# Variants of a minibinder against a clostridial OmpR/PhoB-type domain

The target is an OmpR/PhoB-type domain-containing protein from Clostridia.

Target sequence: MAFIESTELVMCTDIPSAPLRYKALCIDAACRQVFWQGKFIELTPMEFDVFHLLARRPGRVFSQREIYEFAAPDSFDSSWTGISSIIYKLRHKLNADFIQTVYGKGYKFLPP

Starting binder sequence: SQEEREEEDDREILQNLMNLFEEMGDEMSPEEGRKLMMELALNAHSEKYREKARRAFLKWLARQ

Computed backbone of the complex, before any changes:
Amino acid sequence: MAFIESTELVMCTDIPSAPLRYKALCIDAACRQVFWQGKFIELTPMEFDVFHLLARRPGRVFSQREIYEFAAPDSFDSSWTGISSIIYKLRHKLNADFIQTVYGKGYKFLPP
Amino acid sequence: SQEEREEEDDREILQNLMNLFEEMGDEMSPEEGRKLMMELALNAHSEKYREKARRAFLKWLARQ
Repeated sequence: MAFIESTELVMCTDIPSAPLRYKALCIDAACRQVFWQGKFIELTPMEFDVFHLLARRPGRVFSQREIYEFAAPDSFDSSWTGISSIIYKLRHKLNADFIQTVYGKGYKFLPP
Repeated sequence: SQEEREEEDDREILQNLMNLFEEMGDEMSPEEGRKLMMELALNAHSEKYREKARRAFLKWLARQ
């Protein structure tokens, strides 16, 4: 009996999202790459996920707990208190003011 | 308890600040360090830990 069909199941088939573009800033989730003024900005996986989360909702204030919960759910060695270190590293690598601190509330993305 | 959790969070905030100064302090300007300290201190629940954060910044600044 030759009814065995070899079916390759694609468990996580995603249609790539269009890149987020804000003037000279490009955030490409499909490739997990960030470009600023034509230059590739190398981010760790965690840094990318945090930046992408904020950039998807310009102007929305995300608390550190929300950022941790949505962007780093499986991290064993950090808690929400480590999010500010990620934000500092992002600001340092981007060398631009894309992320605004809303004191006592969290962080938000400001497009250029 | 809520107070115990808040103190543990504050202790971690302070430790994160001190770790950043240690790890990246050579690349960090005095203004960047002050802004970082202020951001982290404002996330602390108690004034005790806000003061500790300010002292950590001043200690680091004195070494620049």

Every structure and effect reported here is a computed prediction, not a measurement.

## N16L + L40N

Weaker binding is computed for N16L + L40N than for the starting design, which remains the template, the best design so far. Neither can be placed reliably on the target, so contacts cannot explain the effect of these edits in binder helices 1 and 2.

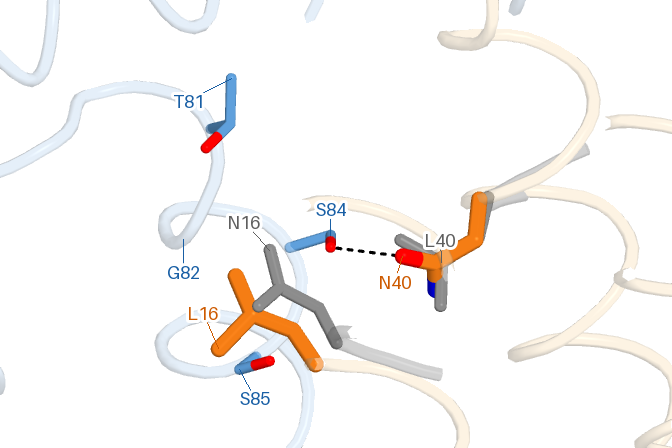
N16L + L40N near target Thr81, Gly82, Ser84 and Ser85, with old side chains gray, new ones orange and target residues blue. Each close-up shows one of several predicted models, with close polar atoms joined by dashes; the text counts only contacts that most of the models share.

## L40F + L42M

L40F + L42M yields a binder predicted to be far tighter, and it becomes the template. Binder helix 2 now has a defined position, with Phe40 against target Ser84 and Met42 against target Tyr103. Better packing may anchor the helix, although neither edit can be credited alone.

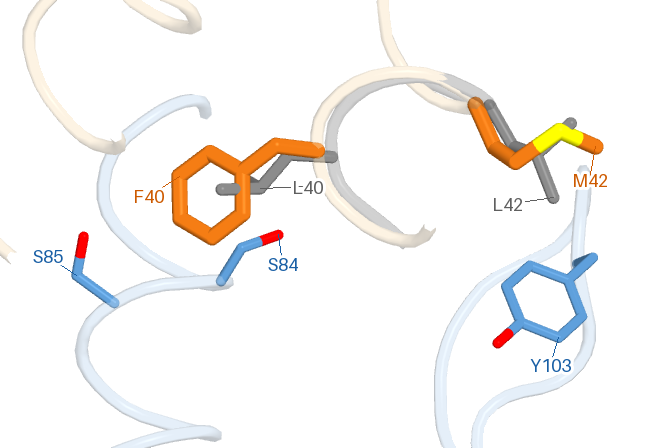
L40F + L42M beside target Ser84, Ser85 and Tyr103.

## D9E + E39A

If we introduce D9E + E39A, we see much looser predicted binding. In the template, binder Asp9 rests on target Trp80 and Thr81, while binder Glu39 forms a salt bridge with target Arg91 and a hydrogen bond to Thr101. The variant has no dependable placement. Position 9 keeps its charge, so loss of the Glu39 carboxylate is the likelier cause.

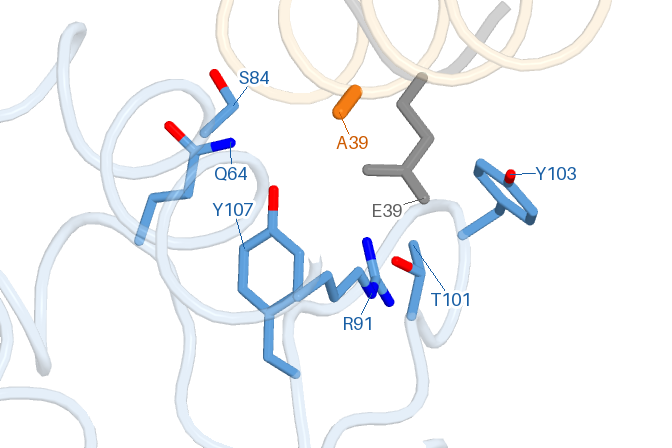
E39A among target Arg91, Thr101, Tyr103 and Tyr107.

## F40H + N43S

In this model, F40H + N43S appears to leave the binder worse at binding. On helix 2, His40 still meets target Ser84 and adds a hydrogen bond to it. Binder Asn43 bonds to target Gln64 and Ser84, whereas the shorter Ser43 reaches only Gln64. The salt bridge from binder Glu23 to target Lys89 also disappears, and these effects cannot be separated.

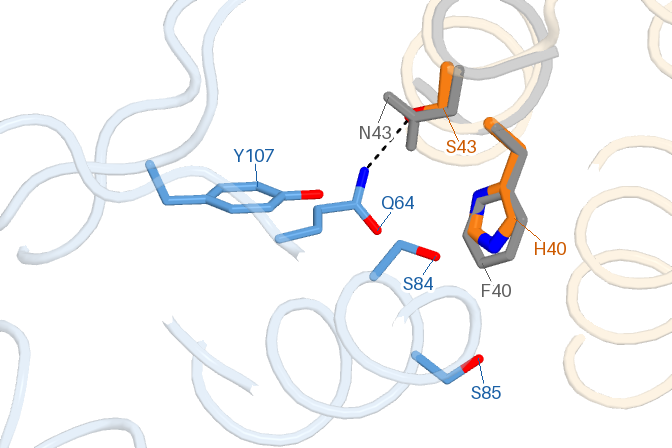
F40H + N43S near target Gln64, Ser84 and Ser85.

## L36M

What L36M does to predicted binding is weaken it. Either side chain lies against target Tyr88 from helix 2, but binder Asp9 and Glu27 lose their packing on target Thr81 and His92, respectively. Branched leucine may seat the binder more firmly than flexible methionine.

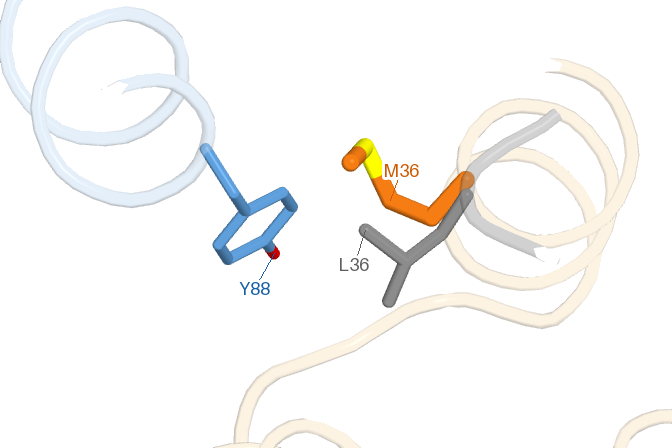
L36M beside target Tyr88.

## D9L + L36R

Much weaker binding is computed for D9L + L36R, and the binder's position becomes uncertain. The pair removes the acidic group beside target Trp80 and Thr81 and replaces the leucine on target Tyr88 with a long, charged side chain. Either change could be responsible.

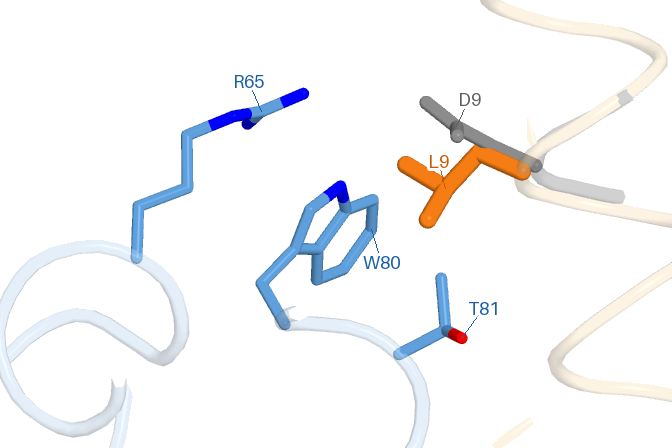
D9L overlaid on the template's pose, with target Arg65, Trp80 and Thr81.

## L36F

Applied to the template, L36F yields a far looser binder in the prediction, with no reliable arrangement of the complex. Phenylalanine is hydrophobic like leucine, which suggests that size and shape matter in the space beside target Tyr88.

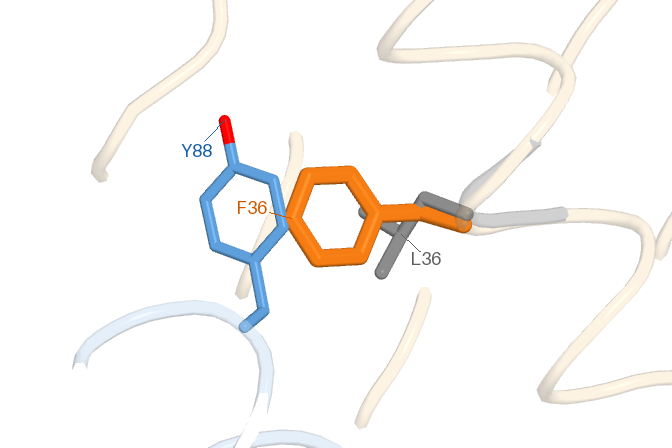
L36F overlaid on the template's pose, with target Tyr88.

## M24Y

If we introduce M24Y, we see tighter predicted binding, and the edit is carried forward. On binder helix 1, Tyr24 touches the same target residues as methionine: Tyr88, Lys89 and His92. Its broad, rigid ring probably covers this helical patch better. The gain comes despite loss of the salt bridge from binder Glu23 to target Lys89.

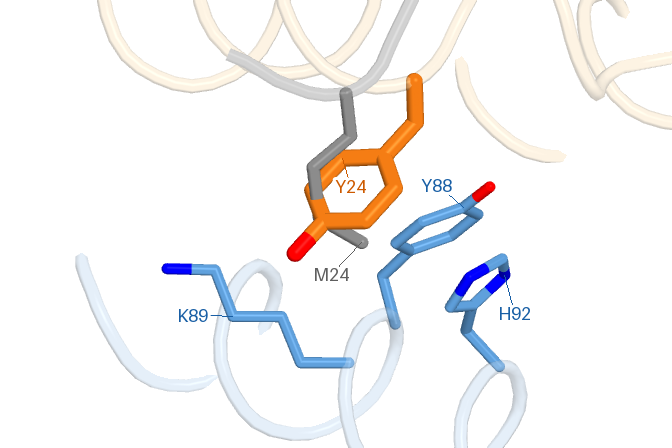
M24Y beside target Tyr88, Lys89 and His92.

## Y24L

In this model, Y24L appears to leave the binder much worse at binding. Leucine keeps the contact with target Tyr88 but loses Lys89 and His92, probably for lack of reach. Binder Leu20 gains packing on target Lys89 and binder Glu23 regains its salt bridge, but these do not compensate.

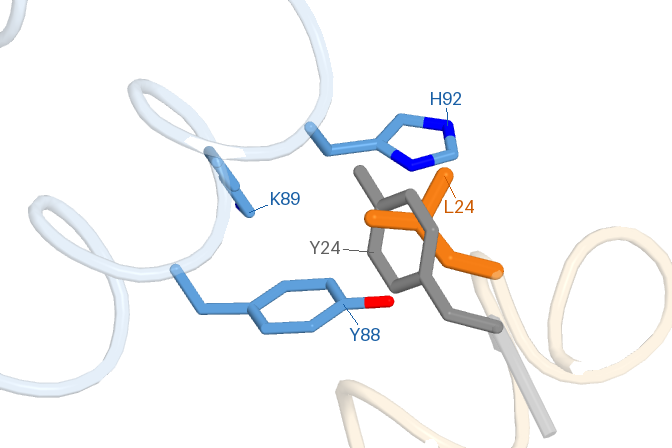
Y24L beside target Tyr88, Lys89 and His92.

## N16D

What N16D does to modelled binding is weaken it sharply. Asn16, on binder helix 1, forms a hydrogen bond to the backbone of target Thr81, whereas Asp16 only grazes Thr81, Gly82 and Ser85. The two side chains are similar in size, so the likely cause is the exchange of an amide hydrogen bond donor for a negative charge.

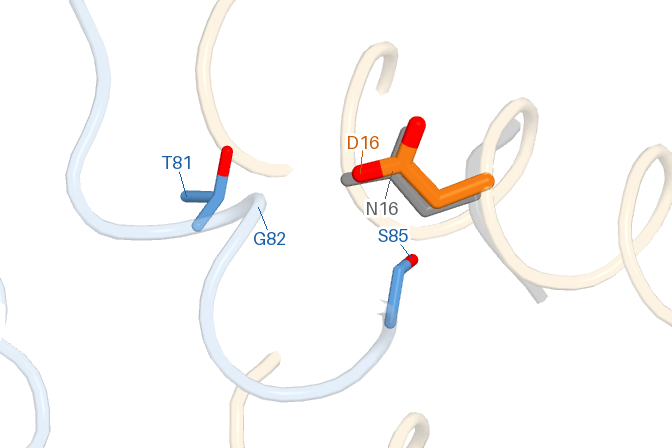
N16D near target Thr81, Gly82 and Ser85.

## K35I + N43Y

Far weaker binding is computed for K35I + N43Y. On binder helix 2, Lys35 only brushes target Tyr103, and Ile35 has no persistent contact. Binder Tyr43 leans on target Gln64 but gives up asparagine's hydrogen bonds to Gln64 and Ser84. A bulky ring at this polar site is the more plausible cause, though it is not tested alone.

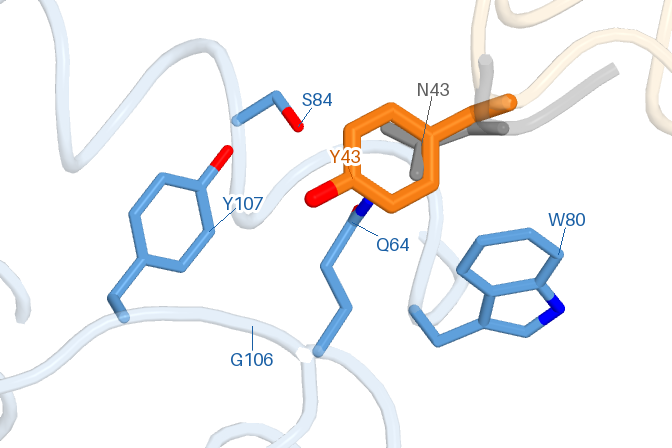
N43Y among target Gln64, Trp80, Ser84 and Tyr107.

## D9E + N43S

D9E + N43S yields a binder predicted to be tighter, which becomes the template. Binder Glu9, one methylene longer than aspartate, stays against target Trp80 and Thr81 and adds a salt bridge to Arg65 and a hydrogen bond to Trp80. Binder Ser43 keeps the bond to target Gln64 and loses the one to Ser84.

The contacts point to glutamate's reach as the benefit, but neither edit is isolated. Both also occur in earlier pairs that fare worse, so a poor pair does not rule out each of its members.

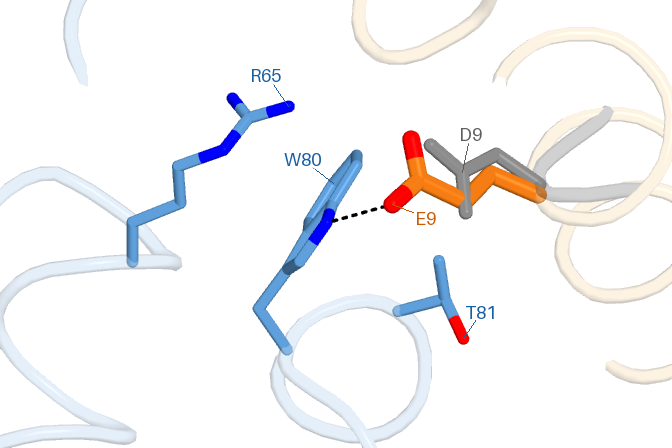
D9E beside target Arg65, Trp80 and Thr81.

## E9N + L20Y

If we introduce E9N + L20Y, we see much looser predicted binding and no settled placement. Neutral Asn9 cannot form the salt bridge to target Arg65. Farther along binder helix 1, tyrosine may crowd the spot where Leu20 fits against target Ser85 and Tyr88. Either edit could account for the loss.

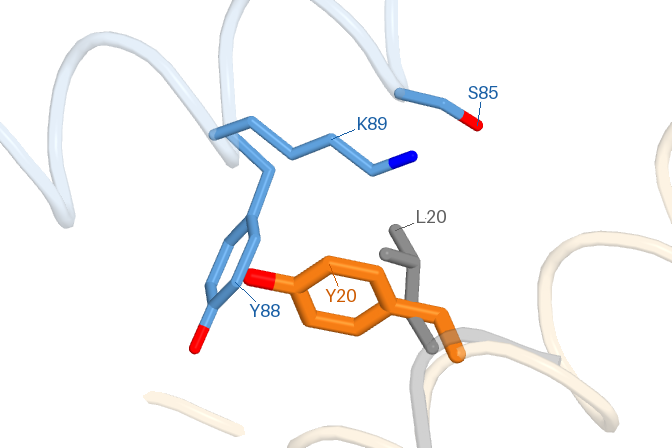
L20Y overlaid on the template's pose, with target Ser85, Tyr88 and Lys89.

## K35E + E39H

In this model, K35E + E39H appears to leave the binder far worse at binding. Binder Glu39 pairs with target Arg91 and forms hydrogen bonds to the strand residues Thr101 and Tyr107. His39 packs in the same site and keeps the Tyr107 bond, but loses the other two links. Binder position 35 remains marginal to target Tyr103, which points to the missing carboxylate at 39.

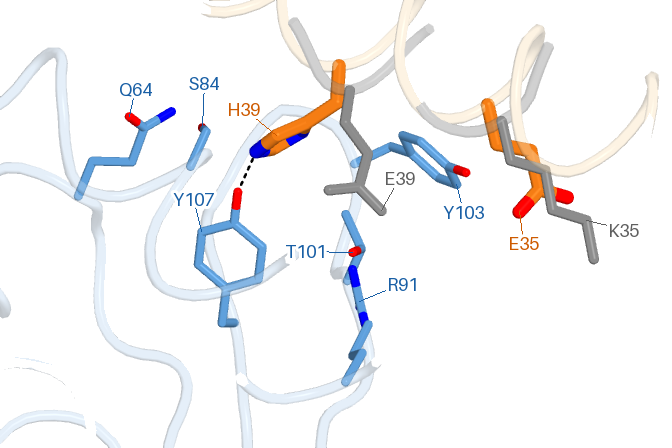
K35E + E39H near target Arg91, Thr101, Tyr103 and Tyr107.

## M38R + E39N

What M38R + E39N does to predicted binding is weaken it. Binder Asn39 forms hydrogen bonds to target Ser84 and Tyr107 but lacks the Arg91 salt bridge. Binder Arg38 lies against target Tyr103, which Met38 scarcely reaches. The new contacts may partly offset the lost charge pair.

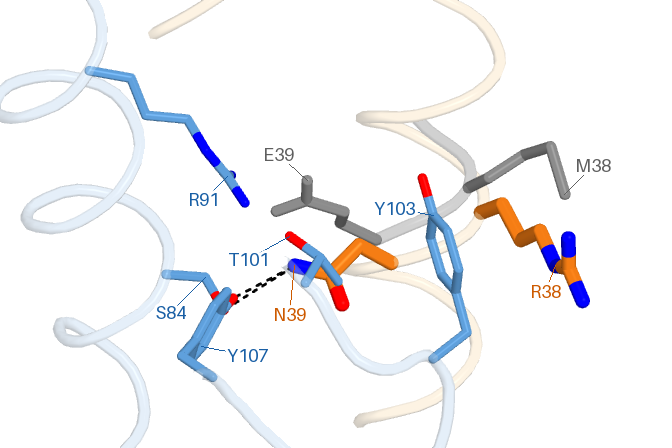
M38R + E39N near target Ser84, Arg91, Tyr103 and Tyr107.

## F40Y

Much weaker binding is computed for F40Y. Binder Tyr40 retains the packing on target Ser84 and adds hydrogen bonds to the side chain and backbone of Ser85, so the contacts do not explain the loss. Accommodating the hydroxyl may cost more than those bonds return.

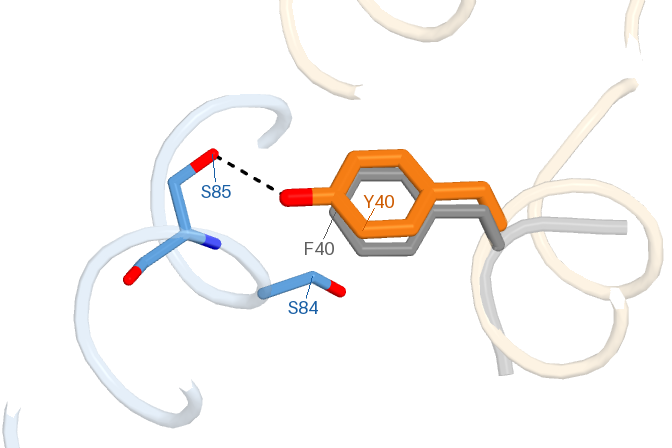
F40Y beside target Ser84 and Ser85.

## E12D + H45R

E12D + H45R yields a binder predicted to be looser. On binder helix 1, the shorter Asp12 still touches target Thr81 but loses glutamate's hydrogen bonds to Ser79 and Thr81. In a binder loop, His45 only skims target Arg65 and Trp80, while Arg45 brings a positive charge close to Arg65. Both lost bonds and repulsion may contribute.

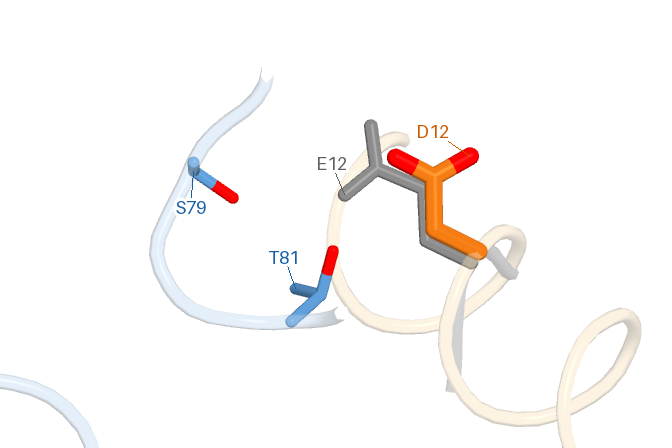
E12D beside target Ser79 and Thr81.

## Y24I + H45Y

If we introduce Y24I + H45Y, we see far looser predicted binding. Like leucine, Ile24 keeps target Tyr88 but loses Lys89 and His92, which is the likely cause. Gains elsewhere do not make up the difference: binder Tyr45 forms a hydrogen bond to target Arg65, binder Glu23 pairs with target Lys89, and binder Glu27 rests on target His92.

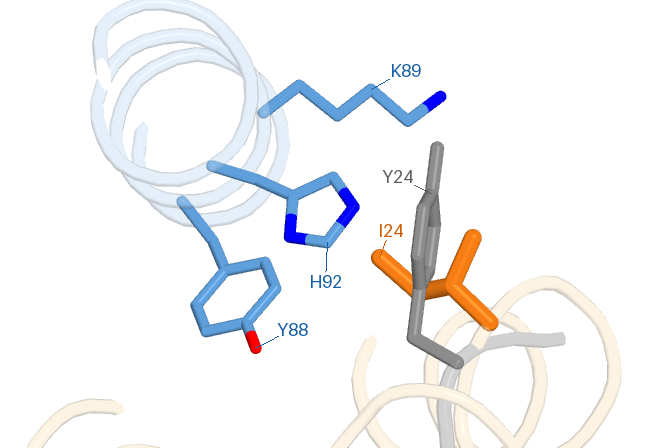
Y24I beside target Tyr88, Lys89 and His92.

## E39W

In this model, E39W appears to leave the binder much worse at binding, with no well-defined position on the target. Tryptophan cannot replace the salt bridge to target Arg91, and its bulk probably fits poorly among Thr101, Tyr103 and Tyr107.

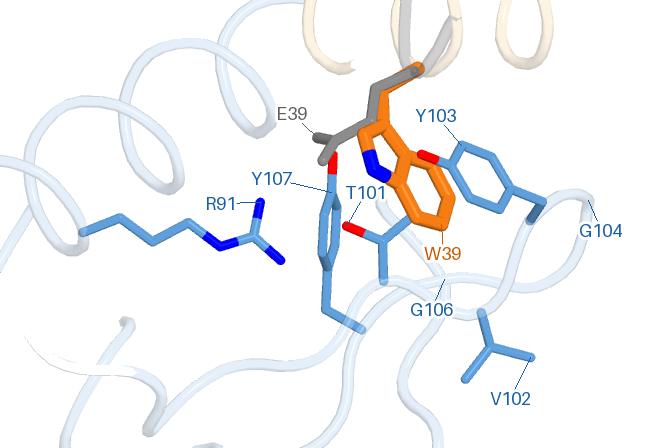
E39W overlaid on the template's pose, with target Arg91, Thr101, Tyr103 and Tyr107.

## The combined edits: D9E + M24Y + L40F + L42M + N43S

The best design of the series is the template established by D9E + N43S, which also carries L40F + L42M and M24Y. It is predicted to bind far more tightly than the starting design, through a confidently modelled interface.

Final binder sequence: SQEEREEEEDREILQNLMNLFEEYGDEMSPEEGRKLMMEFAMSAHSEKYREKARRAFLKWLARQ

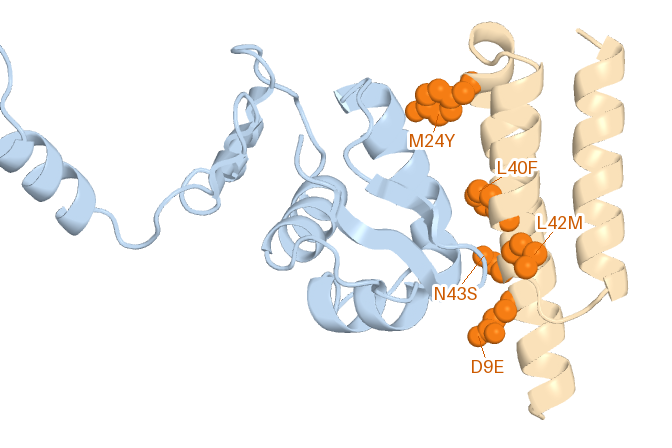
The final complex, with the target pale blue, the binder pale orange and side chains that differ from the start shown as orange spheres.

## What this target wants from a binder

The predictions favor glutamates that reach the target's charged and polar groups. Binder Glu39 engages target Arg91, Thr101 and Tyr107, and every variant that replaces it fares worse. Binder Glu9 engages target Arg65 and Trp80, and binder Glu12 bonds to target Ser79 and Thr81, although the evidence for these two comes from paired edits. Small, neutral polar side chains suit binder position 16, with asparagine at the target Thr81 backbone, and position 43, with serine or asparagine at target Gln64.

For packing, the predictions favor a tyrosine at binder position 24 that spans target Tyr88, Lys89 and His92, with leucines at binder positions 20 and 36 also against Tyr88. Binder Phe40 on target Ser84 and binder Met42 on target Tyr103 are favored as a pair. Binder Ile13, Glu27 and Met28 complete the interface but are not varied.

The predictions disfavor branched aliphatic residues at binder position 24, aspartate at 16, tyrosine at 40 and longer or bulkier replacements for Leu36. Paired edits also caution against tyrosine at 20 or 43 and a positive charge near target Arg65. Extra hydrogen bonds or salt bridges do not by themselves ensure tighter predicted binding, particularly when packing is given up for them.